# Tuning a nanobody against a DUF2917 family protein

The target is a DUF2917 family protein from Betaproteobacteria.

Target sequence: MSTCREMTLRDGEILSLSHARGREITVLAGRLWITEEASNDDVWLEAGQHANLSGDGLAVIESVGASCVEIH

Starting nanobody sequence: EVQLVESGGGLVQPGGSLRLSCAASGYTFSLYMEGWYRQAPGKGREFVAAIFSDGLTRYADSVKGRFTISRDNSKNTVYLQMNSLRAEDTAVYYCAAKDESSGRFRYWGQGTQVTVSS

Modelled complex:
């Protein structure tokens, strides 16, 4: 992943999104661990996968290894 | 049919150790992410540890340094070594596997009880 035009996250880096409902997270490279305050279900994304956030509260996104992600 | 069967639970004193095993069948084990979750009575299910198909691991903060997840692809088995056990570790421990197509753990075992008590 020498070039990532979206968002690069380092191993263990955390991105927090408040009021995340309607946002979509796509992993272009790497892996993400996603938890939402209103949900007990974890989401573990790998390259090529996406998730739609549905909670009204905090979503916590942790990079597992280096990752390249797109948030829409 | 996918099956995950946990074993190794039991009663142990604080400070003790246990090793949990999870025997998997019905899928290509070497390609799947495996994990351990736990649930204490009256509480929600809590993430404990995960291991990816390539061996990368993640741990809940509450267990870092005390628990170690590992896998043996030749035996289709994932392990959880639990050291320095505390009363708050008391729970039913579930093995889980994430399929190739989704971001969620889809397959779950029936669980094994771990009780940490004097």
């Amino acid at each position: 992943m020498s070039t990532c035009r979206e968002m690069t996250l380092r191993d263990g880096e955390i991105l927090s999104l408040s009021h995340a409902r309607g946002r979509e997270i796509t992993v272009l490279a790497g892996r993400l661990w996603i938890t939402e305050e209103a949900s007990n279900d974890d989401v573990w994304l790998e390259a090529g996968q996406h998730a739609n956030l549905s909670g009204d509260g905090l979503a916590v996104i942790e990079s597992v290894g280096a990752s390249c992600v797109e948030i829409h | 049919e996918v099956q995950l069967v946990e074993s190794g639970g039991g009663l142990v004193q604080p400070g003790g150790s246990l090793r949990l095993s999870c025997a998997a069948s019905g899928y290509t084990f070497s390609l799947y992410m495996e994990g351990w979750y736990r649930q204490a009575p009256g509480k929600g299910r809590e993430f404990v540890a995960a291991i990816f198909s390539d061996g990368l691991t993640r741990y809940a903060d509450s267990v870092k340094g005390r628990f170690t997840i590992s896998r043996d692809n030749s035996k289709n088995t994932v392990y959880l070594q639990m050291n320095s056990l505390r009363a708050e570790d008391t729970a039913v421990y579930y093995c889980a596997a994430k399929d190739e197509s989704s971001g969620r753990f889809r397959y779950w075992g029936q669980g094994t009880q771990v009780t940490v008590s004097s």

All structures and binding effects here are computed rather than measured, so they may be mistaken.

## Candidate 1: F52→W/R58→W

Q: In the binder's CDR2, F52 rests against target R31, W44 and V64. Binder R58 also touches W44 and V64, and forms salt bridges with target D11 and E62. What happens if both become tryptophan?

A: The pair is predicted to be advantageous and becomes the reference, the design that later mutations build on. W52 keeps the old contacts and adds a hydrogen bond to target E46. W58 gives up the salt bridges and lies against target W44, E62 and V64. Broader aromatic packing and the new bond probably outweigh the lost charge pairing.

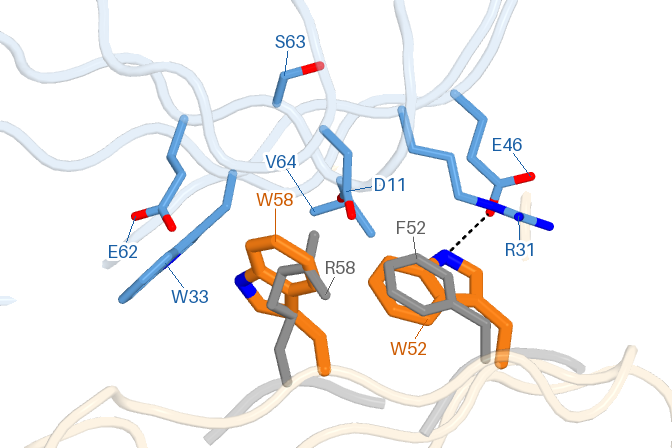
F52→W/R58→W, with old side chains in gray, new ones in orange, and target residues including R31, E46, E62 and V64 in blue. Throughout, dashed lines are the polar contacts of just the one model drawn; the text goes by what most predictions agree on, which may be fewer bonds.

## Candidate 2: D54→N/F105→Y

Q: Binder D54, in CDR2, forms a salt bridge with target R31, while F105, in CDR3, touches target W44. How do two conservative mutations fare?

A: They are predicted to be very damaging, and the reference stays. No reliable binding geometry emerges, so there are no new contacts to inspect. Either the lost charge or the added hydroxyl could be responsible.

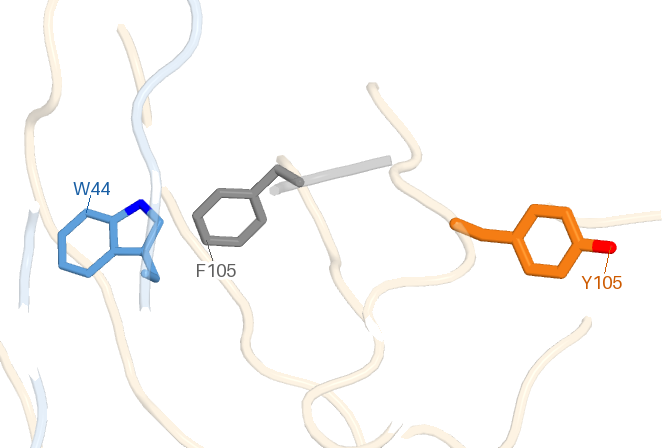
F105→Y overlaid on the reference pose, beside target W44.

## Candidate 3: S102→G/G103→F

Q: In the binder's CDR3, S102 only grazes target W44, and G103 makes a backbone-to-backbone hydrogen bond with it. What follows from removing one side chain and adding a ring next door?

A: The mutations are predicted to be tolerated, with about the same binding, and are not kept. F103 preserves the backbone bond and reaches target L45 and A51, while G102 stays peripheral. Position 103 apparently has room for a side chain, though the added contacts bring no net gain here.

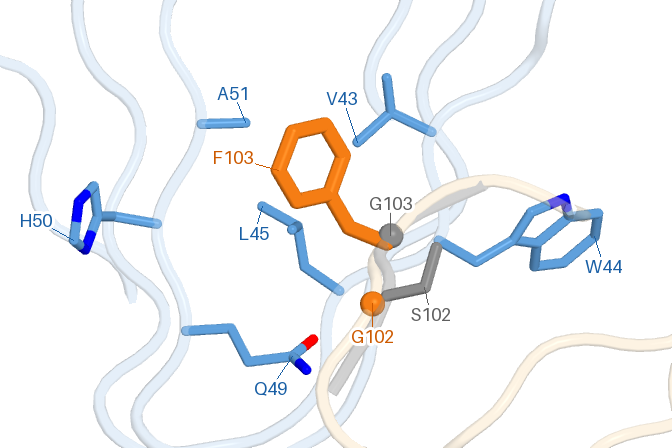
S102→G/G103→F with target W44, L45, Q49 and A51.

## Candidate 4: M33→Y/F105→M

Q: Binder M33, in CDR1, and F105 both press against target W44. What if the first gains a ring and the second loses one?

A: A much weaker binder is expected, with no dependable placement on the target, so the pair is dropped. The packing around W44 may depend on where the flexible and aromatic side chains each sit.

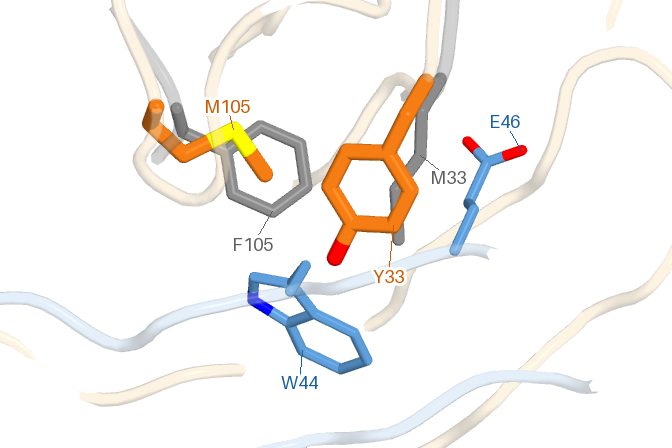
M33→Y/F105→M with target W44 and E46.

## Candidate 5: M33→Y/E100→H

Q: Binder M33 touches target W44, and E100, in CDR3, has a backbone hydrogen bond to target Q49. How does tyrosine at 33 do alongside histidine at 100?

A: This pair is also predicted to be severely damaging and is discarded, its complex uncertain. Tyrosine crowding W44 would fit both M33→Y candidates, but neither tests it alone.

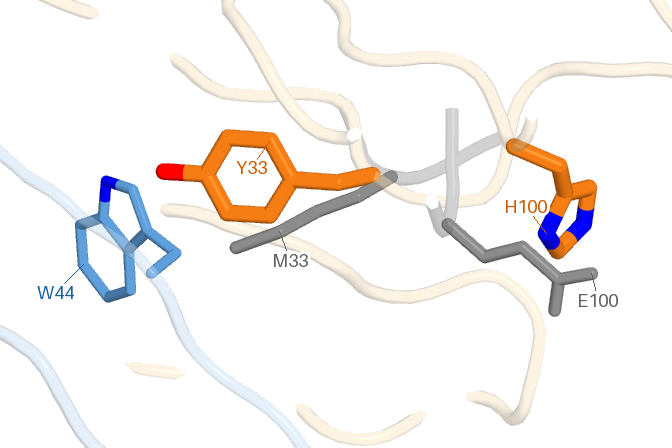
M33→Y/E100→H overlaid on the reference pose, near target W44.

## Candidate 6: G103→D/F105→N

Q: Binder G103 bonds to the backbone of target W44, and binder F105 lies against the same residue. What do polar side chains do here?

A: Predicted binding falls sharply, and the reference stands. Without a trustworthy structure the cause is a guess: asparagine removes aromatic surface, and aspartate brings negative charge toward an already acidic site.

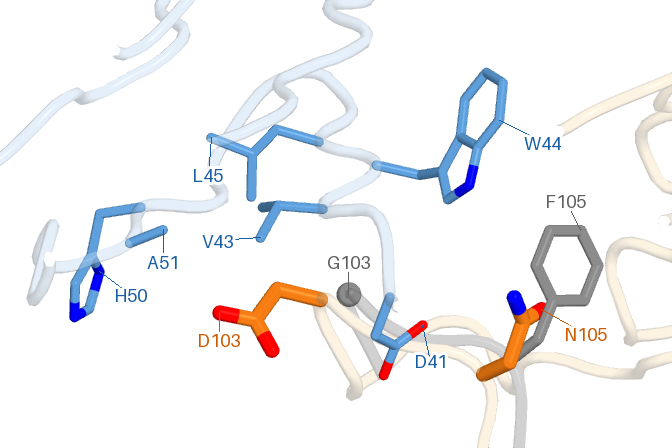
G103→D/F105→N with target D41, V43, W44 and L45.

## Candidate 7: D54→W/F105→Y

Q: Binder D54 pairs with target R31, and binder F105 meets target W44. What comes of tryptophan at 54 and tyrosine at 105?

A: The candidate is expected to be a far weaker binder and is set aside. Tryptophan can stack on arginine, but no convincing complex shows that here. As in candidate 2, the missing acid and the extra hydroxyl cannot be separated.

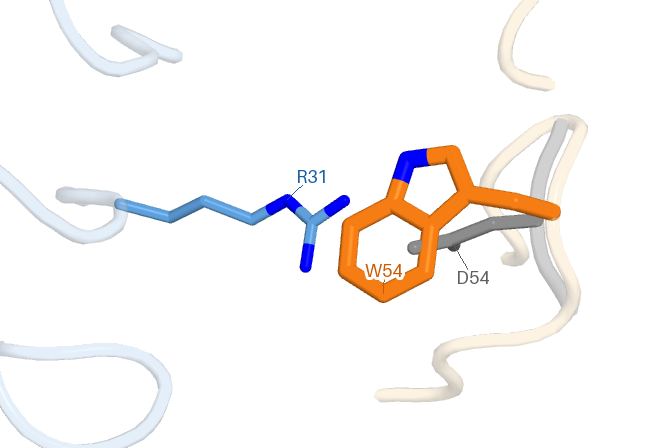
D54→W overlaid on the reference pose, beside target R31.

## Candidate 8: K98→M/F105→L

Q: The binder's CDR3 residues K98 and F105 both flank target W44. How do two nonpolar, nonaromatic replacements compare?

A: They are predicted to be highly damaging, leaving the binding mode unresolved and the reference unchanged. Hydrophobicity alone seems insufficient, and the ring at 105, the charge at 98 or both may matter.

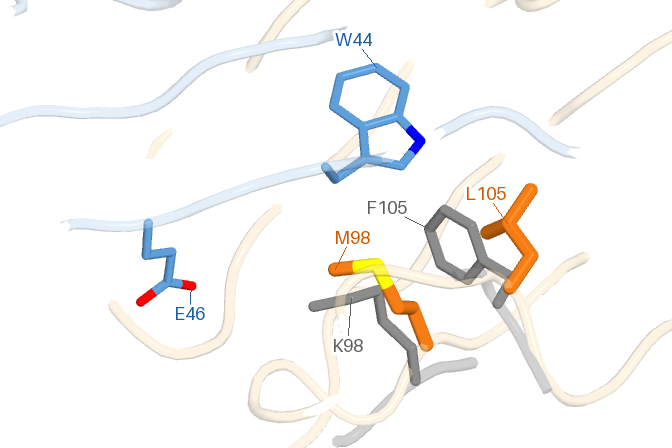
K98→M/F105→L with target W44 and E46.

## Candidate 9: D54→I/R104→K

Q: Binder D54 bridges to target R31. In CDR3, binder R104 touches target D41 and V43 and hydrogen-bonds to the D41 backbone. What if they become isoleucine and lysine?

A: A far weaker binder is expected, with no credible docked arrangement, and neither mutation is kept. Isoleucine cannot form a salt bridge, and lysine lacks arginine's broad hydrogen-bonding group. Either loss could contribute.

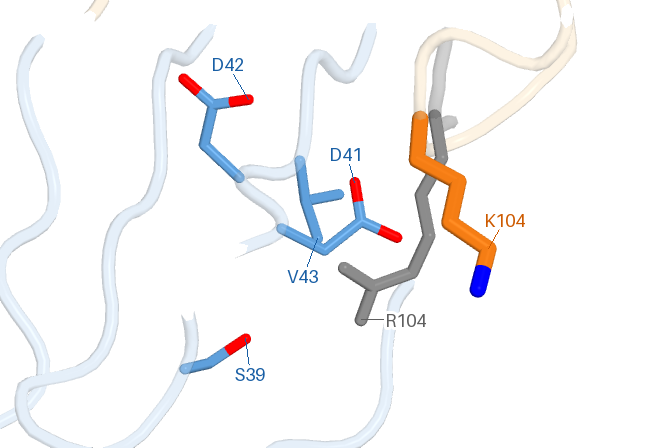
R104→K overlaid on the reference pose, with target S39, D41, D42 and V43.

## Candidate 10: L56→Y/G103→T

Q: Binder L56, in CDR2, leans on target R31, and binder G103 holds the backbone of target W44. What does enlarging both do?

A: This is predicted to be advantageous and becomes the new reference. Y56 touches target V64 as well as R31. T103 retains the backbone bond and adds contact with target L45. Extra packing may help, as may threonine's preference for strand geometry, but the credit cannot be divided.

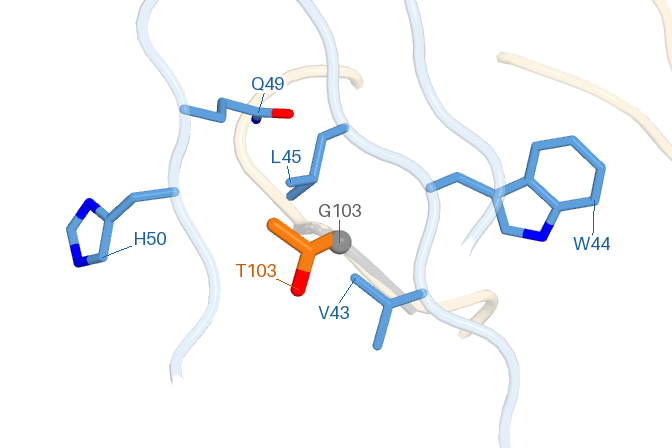
G103→T with target V43, W44, L45, Q49 and H50.

## Candidate 11: W52→D/R104→N

Q: Binder W52 contacts target R31, W44 and V64 and hydrogen-bonds to E46. Binder R104 touches target V43 and holds D41 through a salt bridge and a backbone bond. How do shorter polar residues fare?

A: They are predicted to be very damaging and are not adopted. The complex cannot be modelled with confidence, but both replacements probably lack the reach to maintain those contacts.

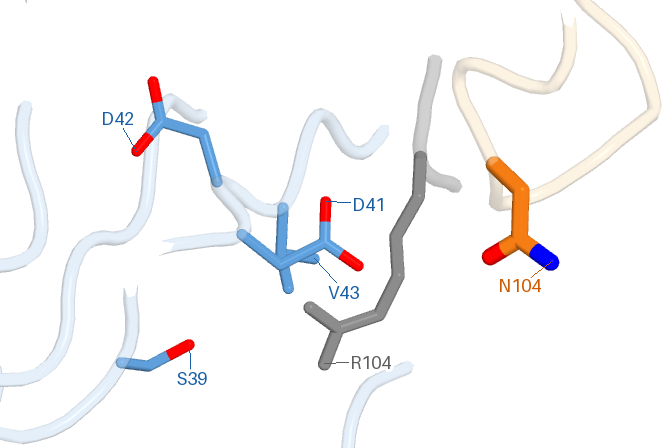
R104→N overlaid on the reference pose, near target D41 and V43.

## Candidate 12: Y56→L/K98→R

Q: Binder Y56 lies against target R31 and V64, and binder K98 against target W44. What happens when 56 returns to leucine and 98 becomes arginine?

A: A stronger binder is expected, and it takes over as the reference. R98 touches target W44 and E46, bonding to the W44 backbone and forming a salt bridge with E46. Binder S101 gains a backbone hydrogen bond to target Q49, while binder L56 and R104 lose contact with target V64 and V43, respectively. Arginine's new polar contacts are the likeliest explanation, though it is not tested alone.

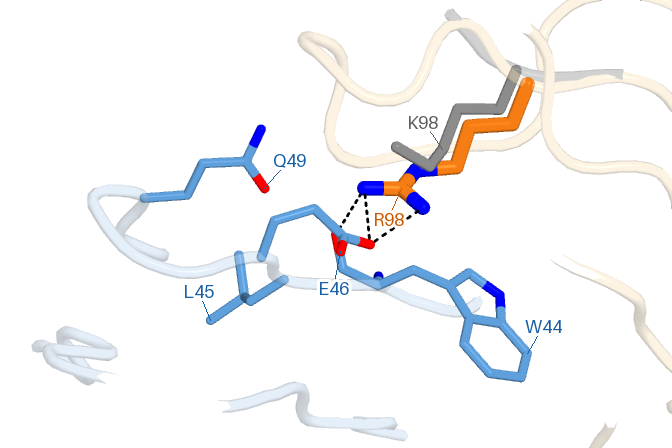
K98→R with target W44, L45, E46 and Q49.

## Candidate 13: D54→L/E100→Q

Q: Binder D54 pairs with target R31. Binder E100 has a backbone bond to target Q49 and sits near the like-charged target E46. What is the effect of neutralizing both acids?

A: It is predicted to be severely damaging, so the reference holds. No clear binding mode emerges. Any relief of repulsion at E46 may be outweighed by losing the R31 salt bridge.

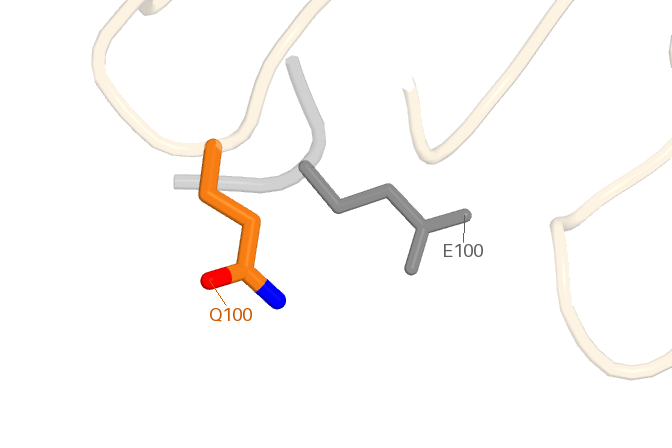
E100→Q overlaid on the reference pose, with no target residue close enough to draw.

## Candidate 14: R98→N/S102→N

Q: Binder R98 engages target W44 and E46, while binder S102 only brushes target W44 and Q49. What does asparagine do at both positions?

A: The result is expected to be a much weaker binder and is not retained. N102 gains a backbone hydrogen bond to W44, but N98 scarcely reaches that residue, and the E46 salt bridge disappears. Binder Y37, F47 and W58 lose interactions with W44, while binder W52 and W58 now meet target W33. Losing arginine may let the whole interface shift.

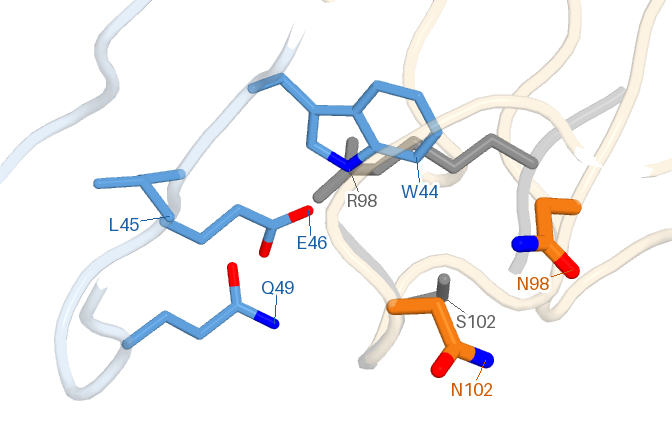
R98→N/S102→N with target W44, L45, E46 and Q49.

## Candidate 15: W58→T/S102→E

Q: Binder W58 covers target G12, W44, E62, S63 and V64, and binder S102 skims target W44 and Q49. How do threonine and glutamate compare?

A: A weaker binder is expected, and the reference remains. T58 touches only target W33 and W44, and E102 stays marginal. The hydrogen bonds from binder W52 to target E46 and from binder S101 to target Q49 also vanish. The smaller footprint at 58 is a plausible cause, though the added charge may contribute.

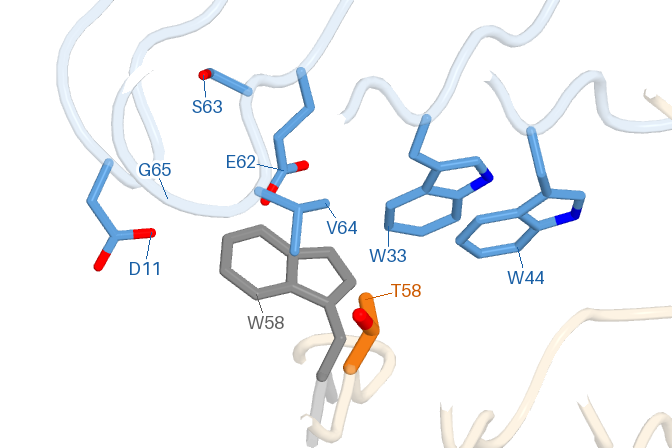
W58→T with target W33, W44, E62, S63 and V64.

## Candidate 16: D54→S/W58→Y

Q: Binder D54 bridges to target R31, and binder W58 spans target G12, W44 and E62 through V64. What if they become serine and tyrosine?

A: The pair is predicted to be highly damaging and is left behind, without a reliable structure to explain why. It fits the pattern of the earlier D54 replacements, but the smaller ring at 58 could share responsibility.

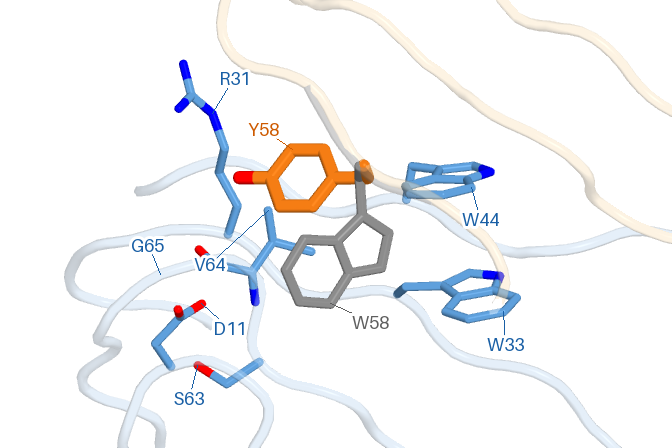
W58→Y overlaid on the reference pose, with target W33, W44, S63 and V64.

## Candidate 17: W52→N/S101→E

Q: Binder W52 lies on target R31, W44 and V64 and bonds to E46. In CDR3, binder S101 has a backbone bond to target Q49. What follows from asparagine at 52 and glutamate at 101?

A: Binding is expected to be far weaker, the placement is uncertain, and the reference is unchanged. Asparagine can donate a hydrogen bond but probably cannot replace the ring's packing, and another acid may be unwelcome near target E46.

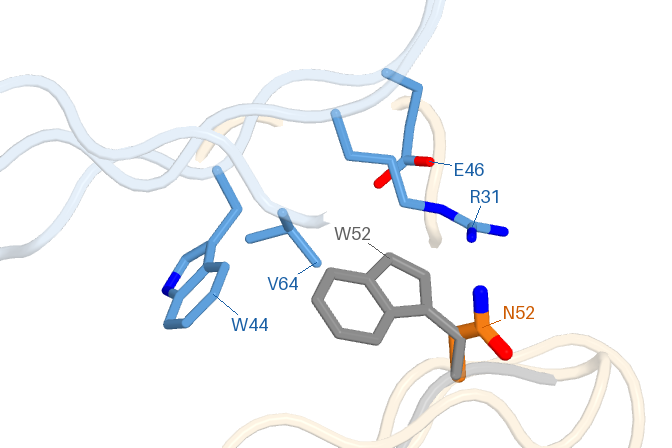
W52→N overlaid on the reference pose, with target R31, W44, E46 and V64.

## The final design

Candidate 12 is the best overall and is expected to be a much stronger binder than the start. It carries F52→W/R58→W/K98→R/G103→T, with position 56 back at leucine.

Final sequence: EVQLVESGGGLVQPGGSLRLSCAASGYTFSLYMEGWYRQAPGKGREFVAAIWSDGLTWYADSVKGRFTISRDNSKNTVYLQMNSLRAEDTAVYYCAARDESSTRFRYWGQGTQVTVSS

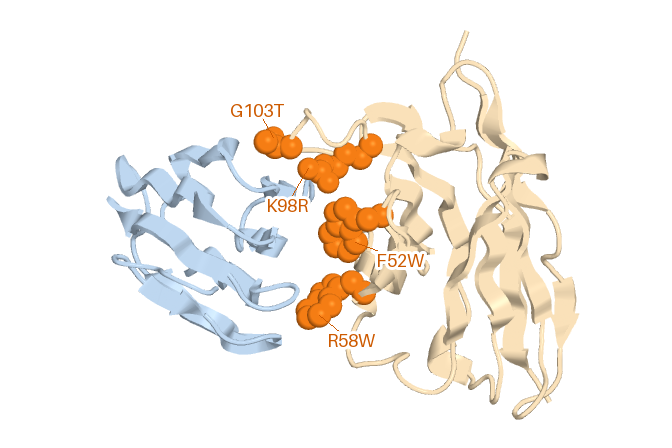
The whole final complex, with the target in pale blue, the binder in pale orange and side chains that differ from the start as orange spheres.

## What this target wants from a binder

The predictions favor enclosing target W44. Binder M33, framework F47, W52, W58, R98 and F105 surround it, while framework Y37 and the backbone of T103 hydrogen-bond to it. Tryptophan is favored at 52 and 58, where it also covers neighboring target surface.

Around this core, they favor complementary charges: binder D54 against target R31, binder R98 against target E46, and binder R104 against target D41. There is more freedom at binder 56, which accepts leucine or tyrosine, and at 103, where glycine, threonine and phenylalanine all preserve the backbone bond.

The predictions argue against shrinking the binder's tryptophans at 52 and 58, neutralizing 98, placing tyrosine at 33, adding acids to CDR3, or replacing D54, E100, R104 or F105, even conservatively. Because the mutations come in pairs, these cautions are inferences, best supported at D54 and F105, where varied replacements all accompany large predicted losses.